The surface covered by this nanobody was largely helical. It lay on 4a-hydroxytetrahydrobiopterin dehydratase from Gammaproteobacteria, where alanines, leucines and a phenylalanine sat among several acidic side chains, with loop residues at the margin. All structures and binding effects described here were computed, and none of the nanobodies was made or assayed.

Target sequence, possibly one domain of the protein: MLVKKFTFDDYETALAFTNAVAELAEAEGHHPKLILEWGLVYVSWWTHKINGLHKNDFICAAKTDLLYQS

Starting nanobody: DVQLVESGGGSVQAGGSLRLSCAASGKLRNIYSMGWFRQAPGKEREGVAAGVRVFDITYYADSVKGRFTVSLDNAENTVYLQMNSLKPEDTALYYCAAFRGLSFRRRSRGTFFYWGQGTQVTVSS

Computed backbone of the complex, before any changes:
Amino acid sequence: MLVKKFTFDDYETALAFTNAVAELAEAEGHHPKLILEWGLVYVSWWTHKINGLHKNDFICAAKTDLLYQS
Amino acid sequence: DVQLVESGGGSVQAGGSLRLSCAASGKLRNIYSMGWFRQAPGKEREGVAAGVRVFDITYYADSVKGRFTVSLDNAENTVYLQMNSLKPEDTALYYCAAFRGLSFRRRSRGTFFYWGQGTQVTVSS
């Protein structure tokens, strides 16, 4: 799994990011585990079919980083 | 805290072209997309085209696909709409929008959209 923690100043900005990642997931047809907490979002990418990591996991993780960096 | 200034509207005959532009200023943190909405008299505002600021991803309403092109200049925080093969039904007030989603559909409660003042596009037959 590619797991990363993202930090925010409040719940509202963390929620906006969570929804943006969910929209990315739908567009890519590849879906992460998302955990939203106050000021925090955990994003986990992996590929169930191979019980591991595929290049799509790395691509989606990189796009998630770009969303965070704006 | 985001300001949007539109330009490029006007009147044109059917079949003609117009290019809209919108410059954004202010704090763009968590603003993932910029794009265009339109509203004709007596109708609801509808999404036309939008692009994601950090990706080469664009969305179009079905009615404008193949005729309109949205593009973003991230260095200038500017979104453009190239409108070709214009039809009378494209007549509307066109609004620039900046928002926290990746598409122009609402995805969360209290979704923030920042709006420009609108620029009129009129297409005569």
């Amino acid at each position: 799994m590619l797991v990363k923690k993202f930090t925010f100043d409040d719940y509202e900005t963390a929620l906006a990011f969570t929804n943006a990642v969910a929209e990315l997931a739908e567009a890519e047809g590849h879906h992460p585990k998302l955990i939203l907490e106050w000021g925090l979002v955990y994003v986990s990418w992996w590929t169930h079919k191979i019980n591991g990591l595929h290049k799509n996991d790395f691509i989606c993780a990189a796009k998630t980083d770009l969303l965070y960096q704006s | 805290d985001v300001q949007l200034v539109e330009s490029g509207g006007g009147s044109v005959q059917a079949g003609g072209s117009l290019r809209l532009s919108c410059a954004a200023s202010g704090k763009l943190r968590n603003i993932y997309s910029m794009g265009w909405f339109r509203q004709a008299p007596g109708k609801e505002r509808e999404g036309v085209a939008a692009g994601v600021r950090v990706f080469d991803i664009t969305y179009y309403a079905d009615s404008v696909k193949g005729r309109f092109t949205v593009s973003l200049d991230n260095a200038e925080n500017t979104v453009y709409l190239q409108m070709n093969s214009l039809k009378p039904e494209d007549t509307a007030l066109y609004y620039c929008a900046a928002f926290r989603g990746l598409s122009f559909r609402r995805r969360s409660r209290g979704t923030f959209f920042y709006w420009g003042q609108g620029t009129q596009v009129t297409v005569s037959s």

Residues are numbered sequentially along each chain, without an antibody numbering scheme. In the starting model, the binder's CDR1 placed Arg29 in a salt bridge with target Asp9, Asn30 against Thr13, and Tyr32 against Phe17, Ala20 and Leu67. Val54 and Phe55 of CDR2 covered the target from Lys63 to Ser70. In CDR3, Arg100 paired with target Glu12, Phe112 lay against the same glutamate, and the backbones of Leu102 and Ser103 hydrogen-bonded to Glu23.

A script chose the mutations, all in the binder. Each variant was built on the incumbent, the best design up to that point, and compared with it.

## Variant 1: F55V

With F55V in CDR2, predicted binding was stronger. Phe55 had rested against target Lys63, Leu66 and Leu67. Valine kept the first two and gave up Leu67, while binder Ile57 gained a contact with target Ala27. The smaller hydrophobic side chain may have let the loop settle more favorably against the helices. This variant became the incumbent.

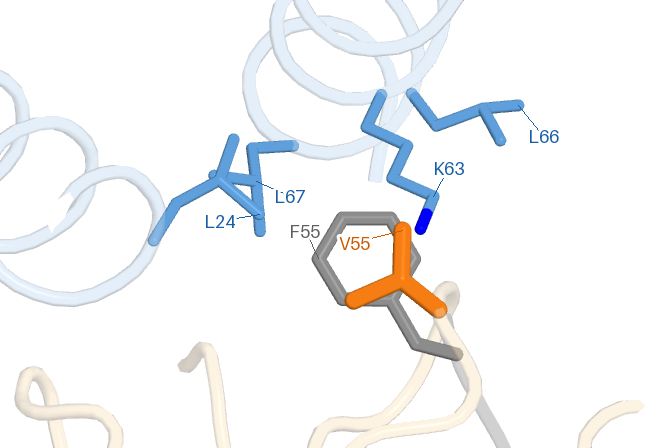
F55V near target Leu24, Lys63, Leu66 and Leu67, with the old side chain in gray, the new one in orange and target residues in blue. Here and below, any dashes link polar atoms that lie close in one sampled model; the text counts only contacts that most of the models share.

## Variant 2: I31F, I57V, R100Y, L102F

The combination of I31F, I57V, R100Y and L102F was predicted to be harmful, and it was dropped. In the incumbent, Ile31 only grazed target Ser70, Ile57 met Ala27, Arg100 paired with Glu12, and Leu102 lay across Ala20, Glu23 and Leu24. The variant could not be placed reliably, so its contacts were unknown. Tyrosine cannot form arginine's salt bridge, and phenylalanine may have crowded the leucine's site, but neither effect was isolated.

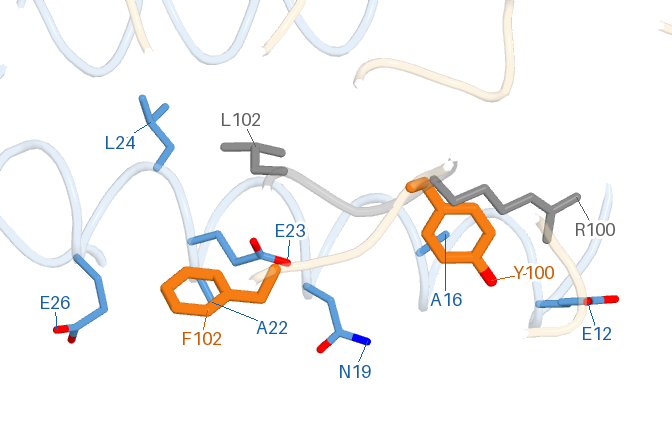
L102F and R100Y, overlaid on the incumbent's pose, near target Glu12, Ala16, Glu23 and Leu24.

## Variant 3: R29S, I31A, I57L, L102G

R29S, I31A, I57L and L102G together gave much weaker predicted binding. No dependable model of the complex emerged. Arg29 and Ile31 had only brushed target Ser70 in the incumbent, whereas Ile57 and Leu102 rested on the helix bearing Ala20 and Ala27. Glycine removed the Leu102 side chain altogether and would have loosened the loop, a plausible cause among several. The incumbent stayed.

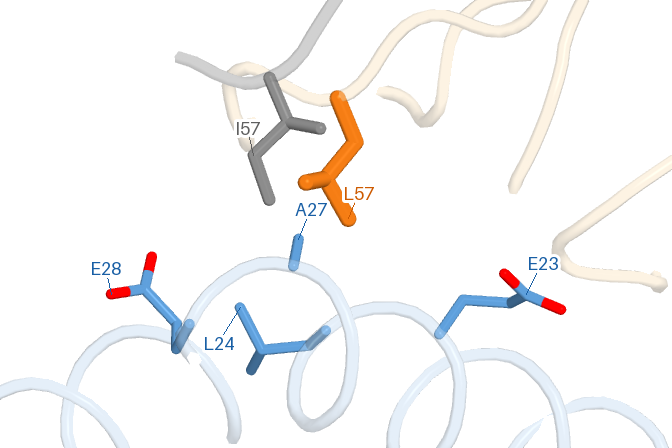
I57L beside target Glu23, Leu24, Ala27 and Glu28.

## Variant 4: G101Y

The single CDR3 mutation G101Y was inferior by the score and was not kept. Gly101 had made only glancing contact with target Glu23, and with tyrosine there the binding mode became uncertain. The position lay between Arg100 and Leu102, both engaged with the target. A large ring may not have fitted, or the loop may have needed a backbone shape that glycine adopts easily.

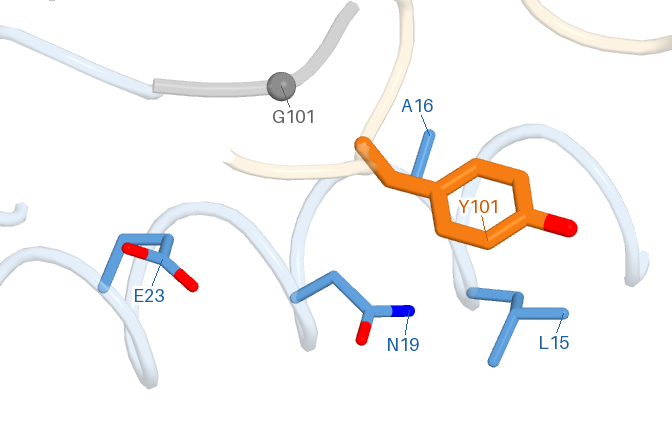
G101Y with target Leu15, Ala16, Asn19 and Glu23.

## Variant 5: N30T, I57L, Y59V, L102R

Predicted binding was far weaker after N30T, I57L, Y59V and L102R, and the set was discarded. Asn30 had lain against target Thr13, Ile57 against Ala27, and Tyr59 at the fringe of Glu23 and Ala27. Arginine at 102 might seem a partner for Glu23, but it also brought a charge to the site where leucine had covered nonpolar Ala20 and Leu24. Without a trustworthy pose, that explanation remained a guess.

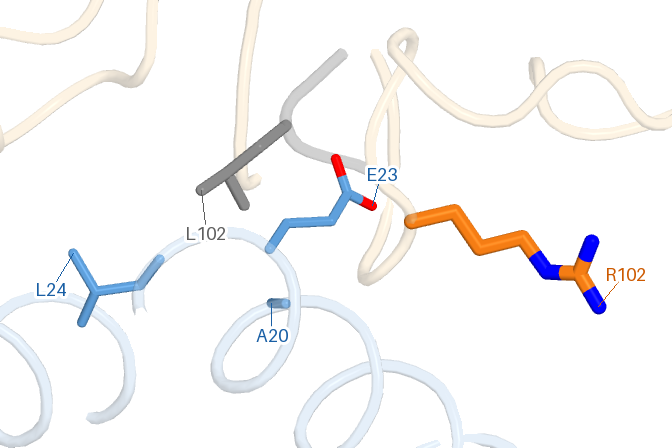
L102R, superimposed on the incumbent's pose, with target Ala20, Glu23 and Leu24.

## Variant 6: V54S, S108Y

V54S in CDR2 and S108Y in CDR3 were predicted to be advantageous as a pair. Val54 had touched target Leu66, Leu67 and Ser70. Serine stayed against Leu66 and hydrogen-bonded to its backbone, which suits a small polar residue near the end of a helix, where carbonyl groups often lack partners. Ser108 had made no lasting contact, whereas tyrosine reached target Asn19 and Glu23. Either change could have produced the gain, and both passed into the new incumbent.

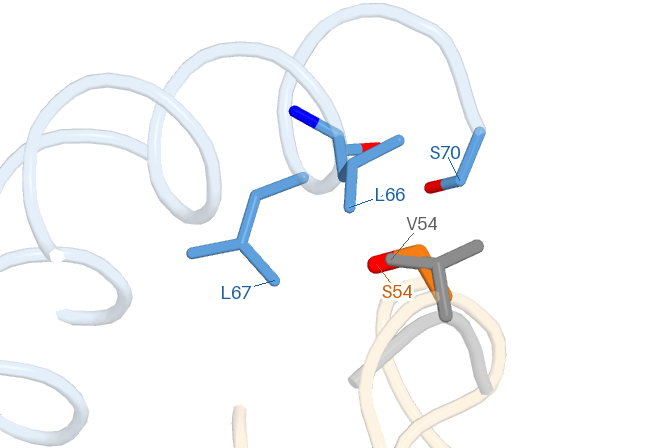
V54S next to target Leu66, Leu67 and Ser70.

## Variant 7: R29W, L102D, S103G, Y108V

A variant carrying R29W, L102D, S103G and Y108V proved far inferior by the score. Arg29 had been only loosely in touch with target Asp9, as had Ser103 with Glu23, and the new complex was too uncertain to read. Aspartate at 102 would have put a negative charge beside Glu23 in place of a hydrophobic side chain. Valine at 108 was probably too short to reach Asn19 and Glu23. None of these mutations was retained.

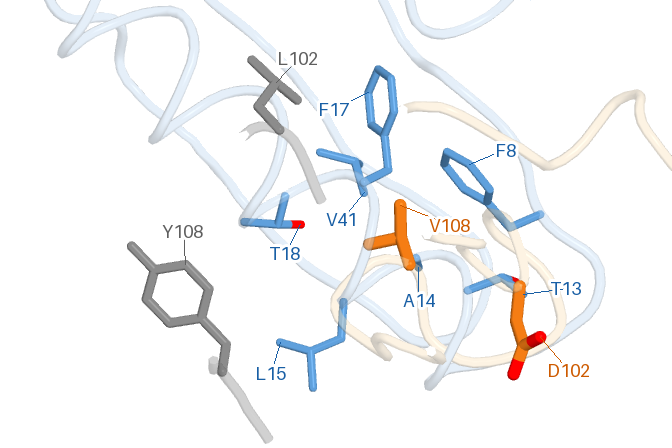
L102D and Y108V, mapped onto the incumbent's pose, with target residues including Phe8, Thr13, Leu15 and Phe17.

## Variant 8: Y59L, L102R, Y108W, R109G

Y59L, L102R, Y108W and R109G were predicted to be severely damaging in combination, leaving the incumbent in place. Tyr59 and Arg109 had been peripheral, the latter skimming target Leu15 and Asn19. Leu102 and Tyr108 had both pressed against Glu23, so the variant altered two sides of that contact at once. Again no credible pose was found. L102R had now appeared in two much poorer variants, though never alone.

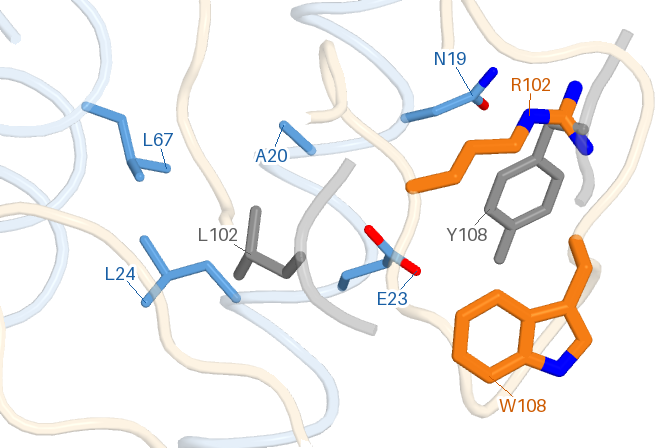
L102R and Y108W, laid over the incumbent's pose, near target Asn19, Ala20, Glu23 and Leu24.

## Variant 9: R29K, Y32I, S54Y, S103Y

Introducing R29K, Y32I, S54Y and S103Y made predicted binding much weaker, and the variant was set aside. Its position on the target was unresolved. Arg29 and Ser103 had been marginal contacts, but Tyr32 had spanned the hydrophobic patch of target Phe17, Ala20 and Leu67, which isoleucine might have covered less fully. Tyrosine at 54 was probably too bulky to reproduce serine's hydrogen bond to the Leu66 backbone.

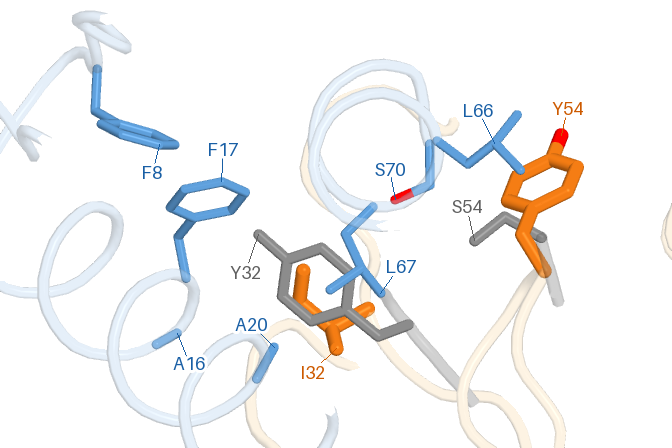
Y32I and S54Y with target Phe17, Ala20, Leu66 and Leu67.

## Variant 10: L28I, N30Q, Y32S, Y108L

L28I, N30Q, Y32S and Y108L were jointly predicted to be very harmful and were not carried forward. Leu28 had scarcely reached target Ser70, and Asn30 had met Thr13. The other mutations removed the aromatic rings that had covered Phe17, Ala20 and Leu67 on one side and Asn19 and Glu23 on the other. Losing those broad surfaces was a reasonable explanation, although there was no reliable structure to check it against.

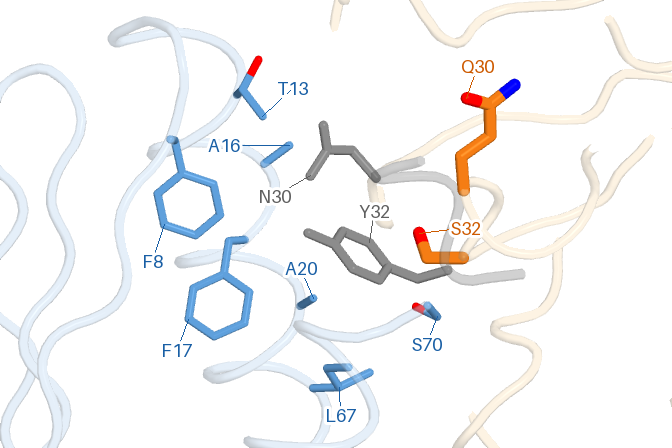
Y32S and N30Q near target Thr13, Phe17, Ala20 and Leu67.

## Variant 11: R29K, F99W, S103N, T111D

With R29K, F99W, S103N and T111D, the design was superior by the score and replaced the incumbent. Lys29, like the arginine before it, only grazed target Asp9. Positions 99 and 111 had no persistent target contact before or after. The visible change was at 103, where serine had hardly met Glu23 and asparagine both lay against it and hydrogen-bonded to it. An amide is a good donor to a carboxylate, making S103N a plausible contributor, but indirect effects of the other mutations could not be excluded.

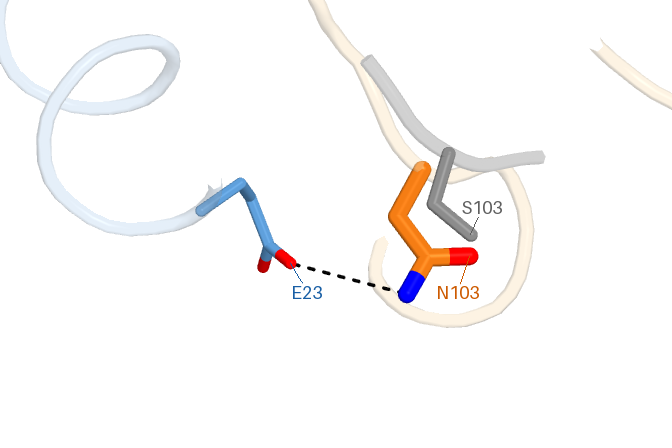
S103N beside target Glu23.

## Variant 12: L28S, R100K

Predicted binding was weaker with L28S and R100K, so both were dropped. Ser28 lost the leucine's faint contact with target Ser70. Arg100 had formed a salt bridge with Glu12 and rested on Ala16, whereas lysine merely brushed Ala16 and Ala20. Binder Ser54 also lost its hydrogen bond to the Leu66 backbone. Keeping the positive charge did not preserve the salt bridge, perhaps because lysine lacks the reach and broad hydrogen-bonding end of arginine.

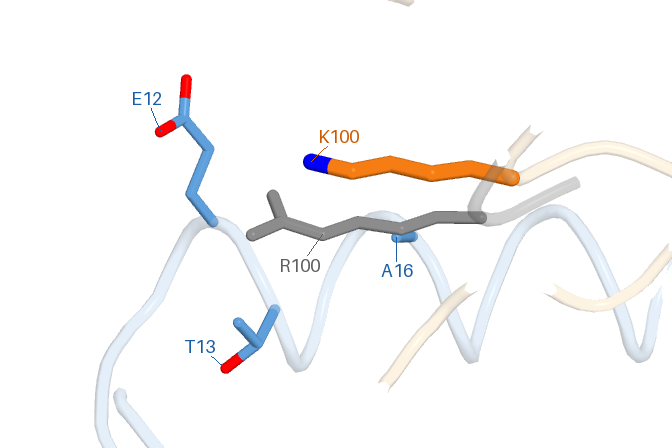
R100K with target Glu12, Thr13 and Ala16.

## Variant 13: L102P

On its own, L102P was predicted to be highly damaging. Leucine had covered target Ala20, Glu23 and Leu24, while proline met Asn19, Ala20 and Glu23 and no longer reached Leu24. Contacts shifted elsewhere too: binder Tyr32 gained Ala16, Ile57 gained Leu24, Val55 exchanged Leu66 for Leu67, and Ser54 lost its hydrogen bond to Leu66. The short, rigid proline seemed to have altered the seating of the whole nanobody, and the new contacts did not compensate. Leu102 was kept.

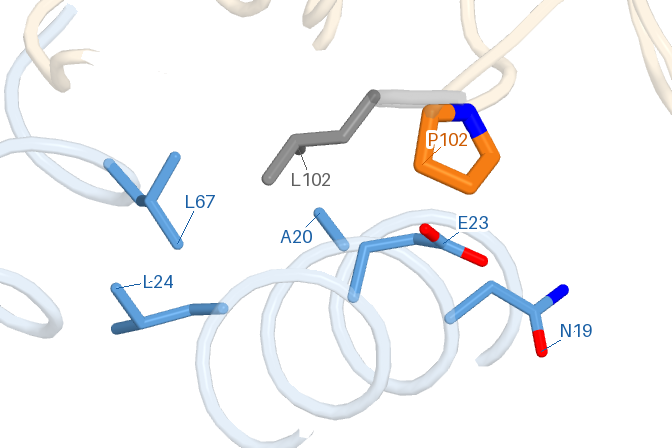
L102P among target Asn19, Ala20, Glu23, Leu24 and Leu67.

## Variant 14: R100K, G110Y

R100K paired with G110Y was inferior by the score, and the incumbent stood. Lys100 rested on target Ala16 but again made no salt bridge with Glu12. Gly110 had been at the edge of Glu12 and Ala16, and tyrosine there lay against Leu15 instead. The missing salt bridge was common to both R100K variants and was the simplest explanation, though the tyrosine may have carried its own cost.

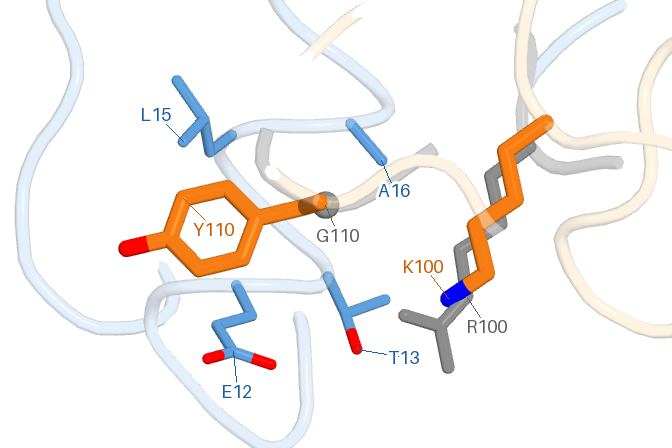
R100K and G110Y near target Glu12, Thr13, Leu15 and Ala16.

## Variant 15: I57V, R100H

I57V and R100H led to much weaker predicted binding and were rejected. Val57 kept the isoleucine's contact with target Ala27. His100 stayed against Ala16 but lost the salt bridge to Glu12, as might be expected of a shorter, mostly neutral side chain. The contacts pointed toward position 100, although an effect of the smaller residue at 57 remained possible.

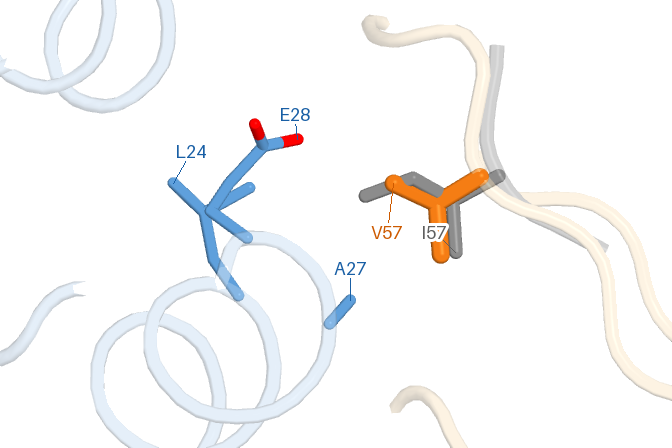
I57V beside target Leu24, Ala27 and Glu28.

## Variant 16: N30A

The lone CDR1 mutation N30A was predicted to be harmful and was not adopted. Asn30 had lain against target Thr13, while alanine lost that contact and only skimmed Ser70. A methyl group was probably too short to fill the space, suggesting that even this modest edge contact contributed.

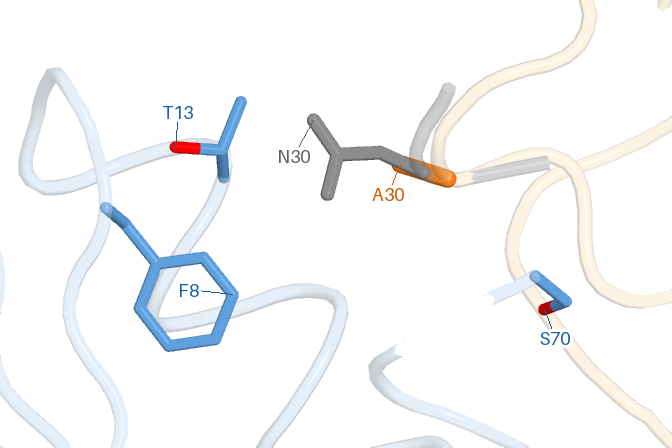
N30A with target Phe8, Thr13 and Ser70.

## The resulting design

Variant 11 was the best design overall, carrying R29K, V54S, F55V, F99W, S103N, S108Y and T111D. It was far superior to the start by the score, and its interface was predicted with moderate confidence.

Final nanobody: DVQLVESGGGSVQAGGSLRLSCAASGKLKNIYSMGWFRQAPGKEREGVAAGVRSVDITYYADSVKGRFTVSLDNAENTVYLQMNSLKPEDTALYYCAAWRGLNFRRRYRGDFFYWGQGTQVTVSS

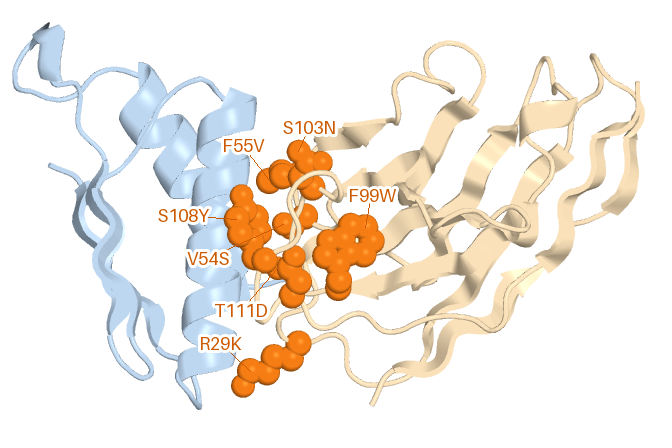
The final complex, with the target in pale blue, the binder in pale orange and side chains that differ from the start as orange spheres.

## What the predictions favored on this target

The predictions favored hydrophobic cover for the target's helices. Binder Leu102 lay over Ala20, Glu23 and Leu24, Tyr32 over Phe17, Ala20 and Leu67, and Ile57 against Ala27. Every variant that replaced one of these did worse, although only L102P was examined alone. Near target Lys63 and Leu66, valine was preferred to phenylalanine at 55. Beside it, a small serine at 54 bonded to the Leu66 backbone and arrived in an improving pair.

The target's glutamates called for well-placed polar partners. Arg100 formed a salt bridge with Glu12 that neither lysine nor histidine reproduced. In the final model, Glu23 accepted hydrogen bonds from binder Asn103 and Tyr108 and formed a salt bridge with Arg106, a position never varied. At the edge, target Thr13 was better served by Asn30 than by alanine.

The clearest changes to avoid were proline at 102, tyrosine in place of Gly101, and alanine at 30. With less certainty, since other mutations accompanied them, the predictions also argued against charged, aromatic or glycine replacements for Leu102, against removing the rings at 32 and 108, and against giving up Arg100.